Biochemist: What is the target, and where does the binder sit?

Structural biologist: It is an FHA domain-containing protein from a Chloroflexota bacterium. The site consists mostly of loops, and a helical minibinder of 88 residues lies across them. Every structure and binding outcome here is computed rather than measured.

Biochemist: The target sequence is: MAETMAMPTRTQPPAAGVAAGPQAELAIESGPDAGHTHRAGDQALRLGRSPDNDVIVRDPATSGHHARLERRGDEFWVVDLGSTNGTFVNGESIQEKQLNDGDRLTIGQNSVHFAVLGA

The starting binder is: SLFEKFKELIKELKEKYSEAAVKNVKLIGENFIKKRLKKGSIEEAIKIAKEQIKEYEKAIEEMPEYAEQNSALKELYKELLKMAEENR

In silico complex, binder last:
Amino acid sequence: MAETMAMPTRTQPPAAGVAAGPQAELAIESGPDAGHTHRAGDQALRLGRSPDNDVIVRDPATSGHHARLERRGDEFWVVDLGSTNGTFVNGESIQEKQLNDGDRLTIGQNSVHFAVLGA
Amino acid sequence: SLFEKFKELIKELKEKYSEAAVKNVKLIGENFIKKRLKKGSIEEAIKIAKEQIKEYEKAIEEMPEYAEQNSALKELYKELLKMAEENR
Repeated sequence: MAETMAMPTRTQPPAAGVAAGPQAELAIESGPDAGHTHRAGDQALRLGRSPDNDVIVRDPATSGHHARLERRGDEFWVVDLGSTNGTFVNGESIQEKQLNDGDRLTIGQNSVHFAVLGA
Repeated sequence: SLFEKFKELIKELKEKYSEAAVKNVKLIGENFIKKRLKKGSIEEAIKIAKEQIKEYEKAIEEMPEYAEQNSALKELYKELLKMAEENR
């Protein structure tokens, strides 16, 4: 393996099969994207109608850049990004909120299930 | 009051549309009233409501399999627009 020069090297991805910290899954339960699942872990997931999101929700009631799901230590948090219609966890409007295993998000007309993997 | 008018609107929508179609309409309407009518700029609320009505009209045409849900949202925003204009 060739050594790079003294310049900073890019961080290698984690070894295959090893994740740093807890992992979770979002499952879209309604609308055109029902059945789609998305893994949440080290990197934040962007949710919205725009195609540049990680979790794309094709729903006119969903904002282009609607919400973000991120890991904070051993917790997962959802953050509303100034959405037109709001982000809801178990029917309660939020600006940001820690998610628990089994919580349901409402984003536009879509229900999104949150589950901690290995729980 | 705004929430009394809103309660009546939701009752009317539940008589017209399925429970599934109205479920998120109620959440969206409550959020609009609290965030936009109670705390925000009335002019921005009017602009948002007009834009939302246009989006749902387009969606009804483009996604007929979801027309019930989008029709309920359109009716919601038409009434929210009226509430916003009355509070100018």

What happens in the first trial, N31S?

Structural biologist: Binder N31, in helix 2, lies against target F88 and hydrogen-bonds to target S93 and the N85 backbone. Serine is predicted to weaken binding greatly. It keeps the F88 and N85 contacts but loses S93, probably because it is too short. Binder Y56 also trades its bond to target N85 for one to the A61 backbone.

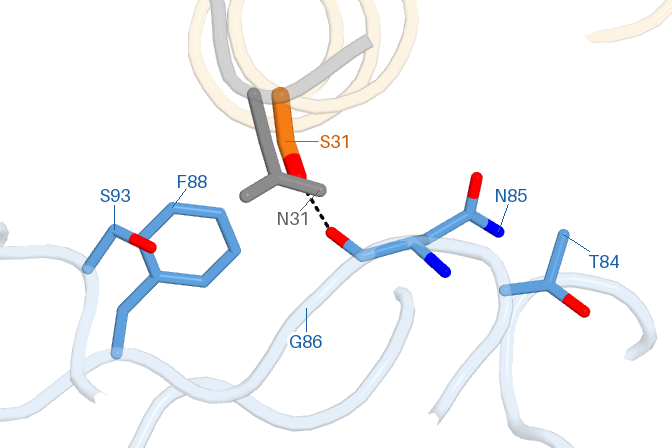
N31S near target N85, F88 and S93, with the old side chain gray, the new one orange and target residues blue. Only one of the repeated predictions is pictured each time, with dashes for its possible hydrogen bonds; a bond that most other predictions lack is treated as absent in the text.

Biochemist: What about I28V, in the same helix?

Structural biologist: The isoleucine rests on target N85. Predicted binding is much weaker with valine, and the binder cannot be placed reliably. The missing carbon may leave a gap, but there are no dependable contacts to confirm that.

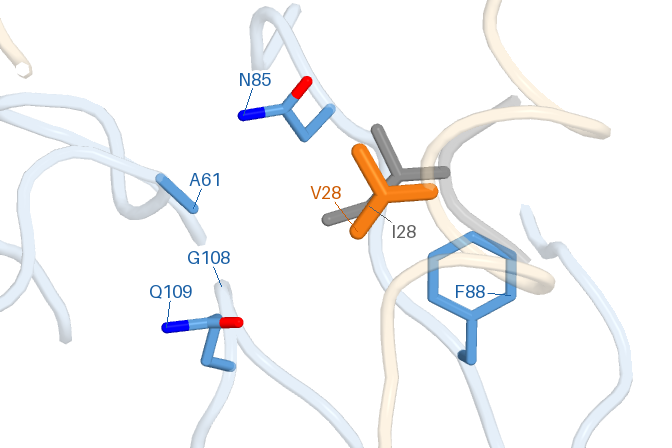
I28V with target A61, N85 and F88.

Biochemist: How does A59L fare?

Structural biologist: This helix 3 alanine touches target P60. The replacement is predicted to weaken binding sharply. Leucine still meets P60, but binder Y56 loses target A61 and its bond to N85, and binder Q52 leaves target T84. The added bulk may push the helix away.

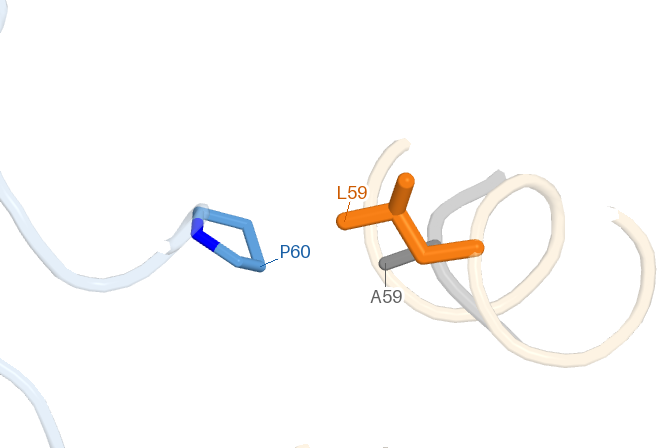
A59L beside target P60.

Biochemist: And N24I?

Structural biologist: Binder N24, in helix 2, contacts target T106 and Q109 and hydrogen-bonds to the Q109 backbone. Isoleucine is predicted to weaken binding substantially. It keeps only the packing against Q109, and its side chain cannot hydrogen-bond. Farther off, binder Q52, Y56 and M63 each lose a contact, suggesting a shift in how the binder sits.

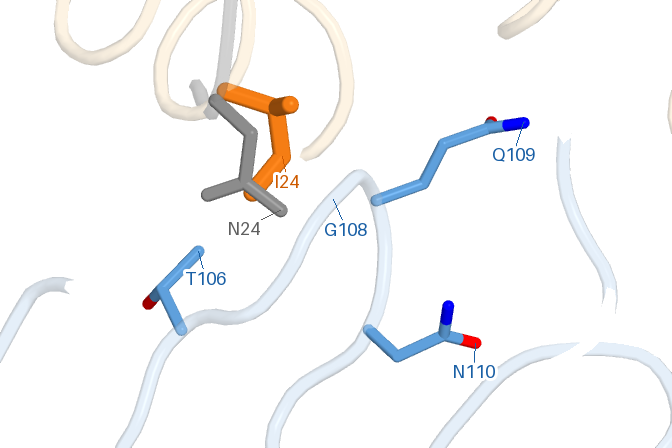
N24I with target T106, G108 and Q109.

Biochemist: What does K35H do?

Structural biologist: The lysine reaches from helix 2 to hydrogen-bond with the target's S83 backbone. Modelled binding becomes far weaker. Histidine only grazes target S93, and probably lacks the reach to make the original bond.

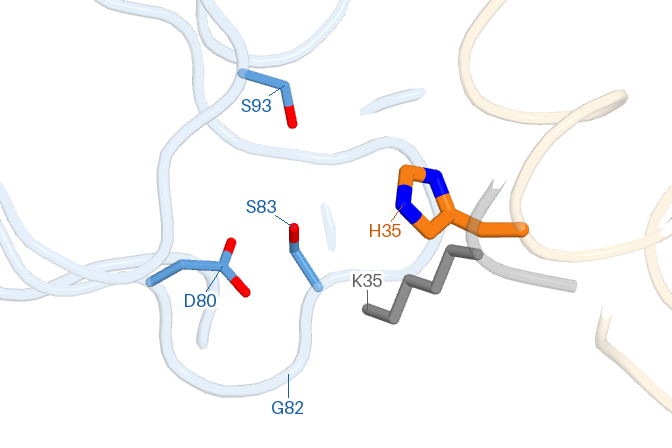
K35H near target S83 and S93.

Biochemist: And M63W?

Structural biologist: This methionine sits in a binder loop against target P60. The prediction is a large weakening of binding. Tryptophan finds no lasting contact, perhaps because its rigid rings cannot settle where a flexible chain does.

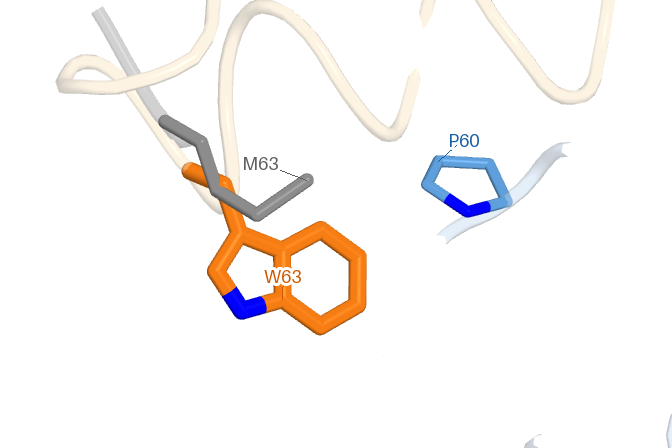
M63W beside target P60.

Biochemist: Back at binder position 24, what about N24Q?

Structural biologist: The reference, meaning the best design so far, still has asparagine against target T106 and Q109. Glutamine is predicted to weaken binding severely, and no trustworthy arrangement of the complex emerges. The amide is retained, so the extra length may be responsible.

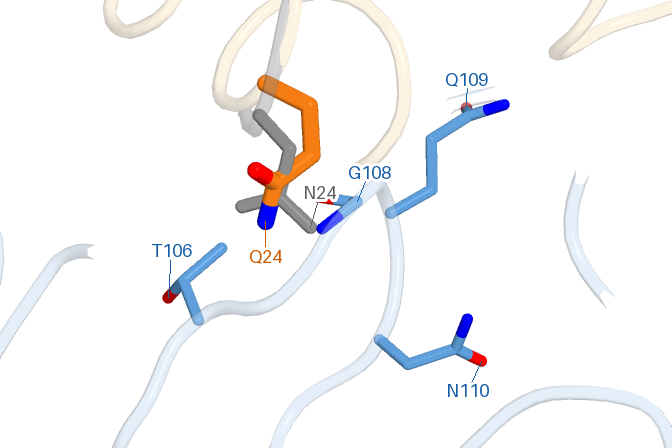
N24Q with target T106 and Q109.

Biochemist: And N24L?

Structural biologist: It replaces the same asparagine, with its bond to the target's Q109 backbone. Binding is again predicted to weaken greatly. Leucine touches only Q109, while binder L73 loses that residue and binder Y56 loses its bond to target N85. In this reference, the asparagine seems to help position the wider interface.

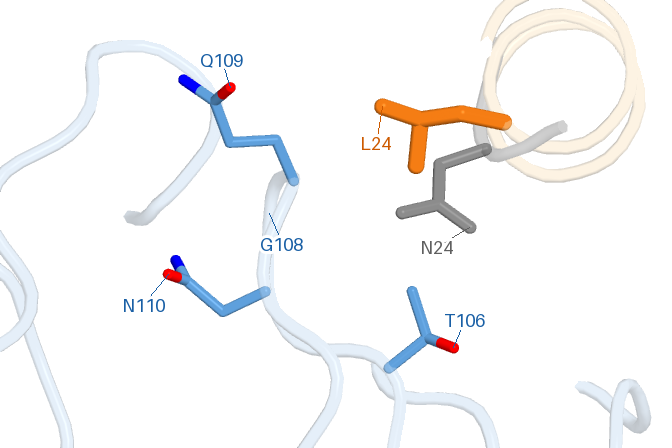
N24L with target T106 and Q109.

Biochemist: What comes of Q69S, in helix 4?

Structural biologist: The glutamine just brushes target Q109. Serine gives much weaker predicted binding. It does hydrogen-bond to Q109, but binder N31 loses its bond to target S93, and binder R36 its bond to the target's T84 backbone. One new bond apparently fails to offset losses elsewhere.

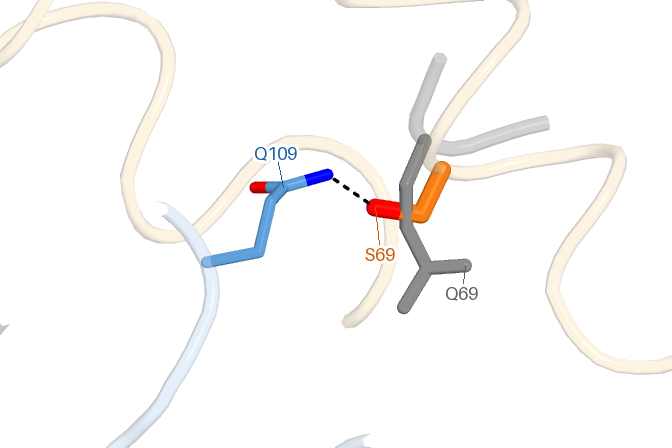
Q69S beside target Q109.

Biochemist: How about L27Y?

Structural biologist: This helix 2 leucine nestles against target F88, G91 and T106. Tyrosine is predicted to weaken binding markedly. It touches the same residues, so the contacts do not explain the result, though a larger, more polar ring might fit less well.

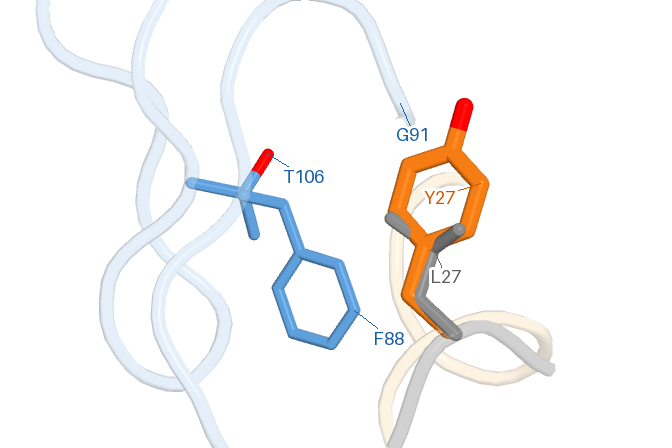
L27Y with target F88, G91 and T106.

Biochemist: And L73I?

Structural biologist: The leucine, in helix 4, leans on target Q109. Its isomer is predicted to weaken binding greatly. Isoleucine still meets Q109, but binder Q52 and M63 leave target T84 and P60, and binder Y56 loses its bond to target N85. Branching nearer the backbone may alter how the helices sit.

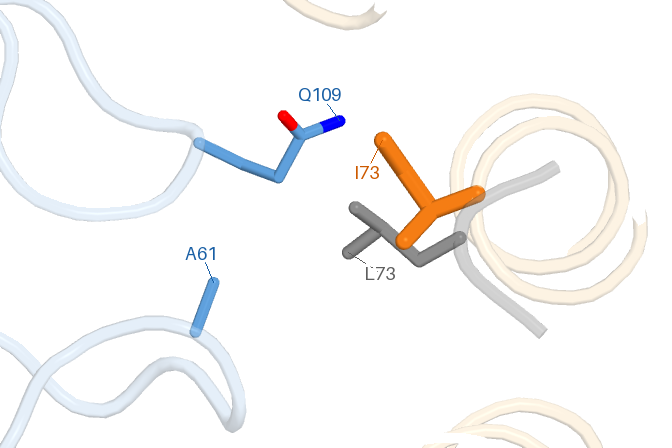
L73I near target A61 and Q109.

Biochemist: What happens with N31H?

Structural biologist: This asparagine touches target F88 and bonds to S93 and the N85 backbone. Histidine is predicted to strengthen binding, and this design becomes the reference. The ring packs against target N85, G86 and F88 without either hydrogen bond, while binder N24 and M63 stop packing against target Q109 and P60. A flat ring probably covers this loop better than asparagine or serine can.

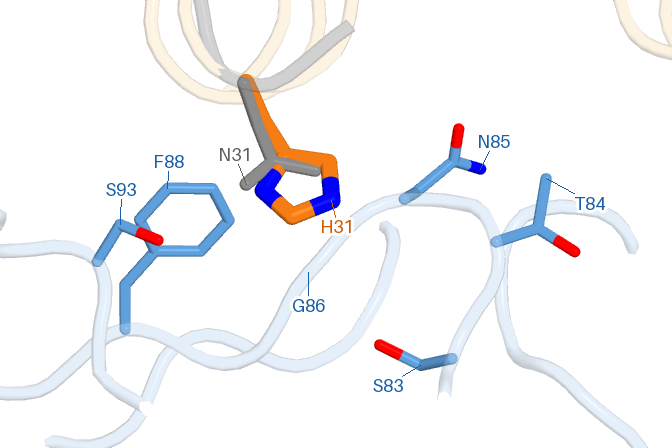
N31H with target N85, G86, F88 and S93.

Biochemist: With H31 carried forward, what does Q52M do?

Structural biologist: The glutamine, in helix 3, rests on target T84 and hydrogen-bonds to N85. Predicted binding weakens sharply. Methionine only skims target P60 and N85, although binder N24 regains its packing on target Q109. The site seems to need a polar partner here, beyond a chain of similar length.

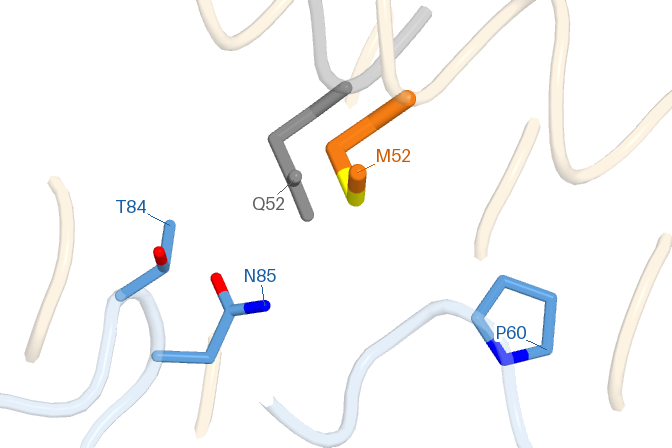
Q52M near target P60, T84 and N85.

Biochemist: And R36N?

Structural biologist: This helix 2 arginine bonds to the target backbone at S83 and T84. Predicted binding is essentially unchanged, so the reference keeps arginine. Asparagine makes no stable contact, but bonds from binder K35 to the target's S83 backbone and from the binder's A21 backbone to target Q109 may compensate.

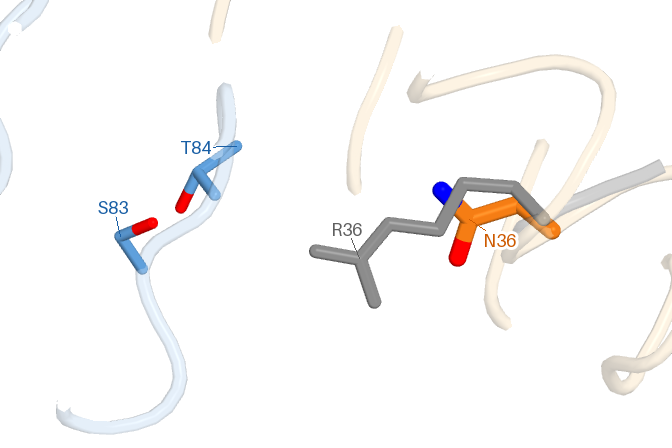
R36N beside target S83 and T84.

Biochemist: What about N70F?

Structural biologist: The asparagine, in helix 4, hardly reaches target P60. Phenylalanine is predicted to weaken binding. It packs against P60 and new contacts appear elsewhere, but target N85 loses its packing with binder I28 and its bond to binder Y56. The gains plausibly come at the expense of the fit around N85.

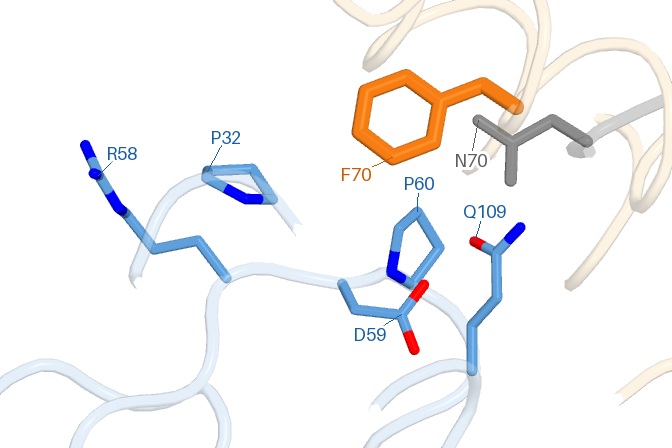
N70F with target P32, P60 and Q109.

Biochemist: How does N24I fare on this reference?

Structural biologist: Here the asparagine touches target T106 and bonds to the Q109 backbone. The replacement is predicted to strengthen binding, making N24I+N31H the reference. Isoleucine packs against Q109, binder H31 gains a bond to target S93, and binder R36 and M63 pack against target T84 and P60. Binder Y56 keeps its bond to target N85 this time. Only H31 distinguishes this from the earlier N24I trial, so the histidine may seat helix 2 in a way that suits isoleucine.

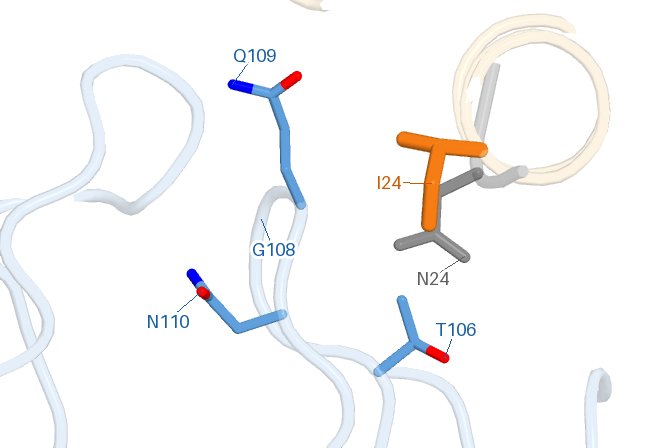
N24I in the H31 binder, with target T106, G108 and Q109.

Biochemist: And S41N?

Structural biologist: This serine lies in a binder loop with no consistent target contact. Asparagine is predicted to weaken binding greatly, leaving the binder's placement uncertain. Contacts offer no explanation, though the loop may help arrange the helices.

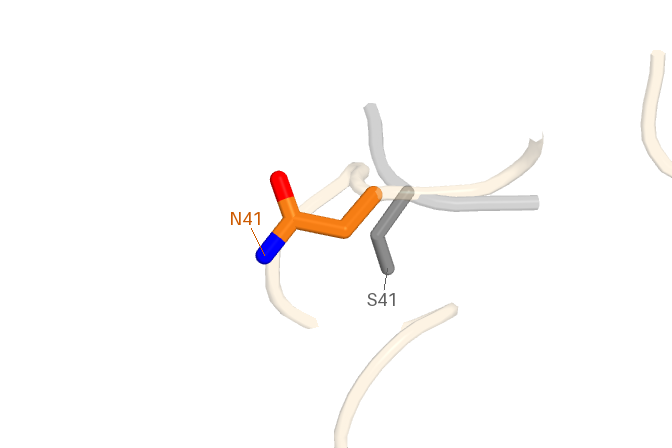
S41N laid onto the reference's pose, with no target residue close enough to draw.

Biochemist: Which design is best overall?

Structural biologist: N24I+N31H, which is predicted to bind much more strongly than the start and has a confidently modelled interface. Its sequence is: SLFEKFKELIKELKEKYSEAAVKIVKLIGEHFIKKRLKKGSIEEAIKIAKEQIKEYEKAIEEMPEYAEQNSALKELYKELLKMAEENR

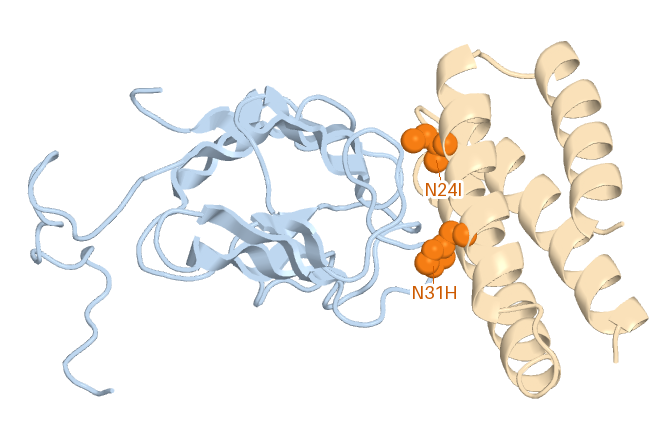
The whole complex, with the target pale blue, the binder pale orange and the N24I+N31H side chains as orange spheres.

Biochemist: So what does this target want from a binder?

Structural biologist: The predictions favor surrounding target N85, with binder I28 and H31 packing against it and binder Q52, Y56 and Y77 supplying hydrogen bonds. They favor leucine at binder position 27 and histidine at 31 against target F88. Target Q109 takes packing from binder L73 and I24 and a bond from binder N70, but I24 is favored only alongside H31. Target P60 suits the binder's small A59 and flexible M63, while binder Y66 covers target G31 and P32. Binder R36 bonds to the target backbone, yet appears replaceable.

The predictions disfavor extra bulk at binder positions 27, 59, 63 and 70, shorter side chains at 28, 31 and 35, and methionine in place of the amide at 52. Even mild-looking replacements such as L73I, Q69S and S41N are costly, so each new contact has to be weighed against what shifts across the rest of the interface.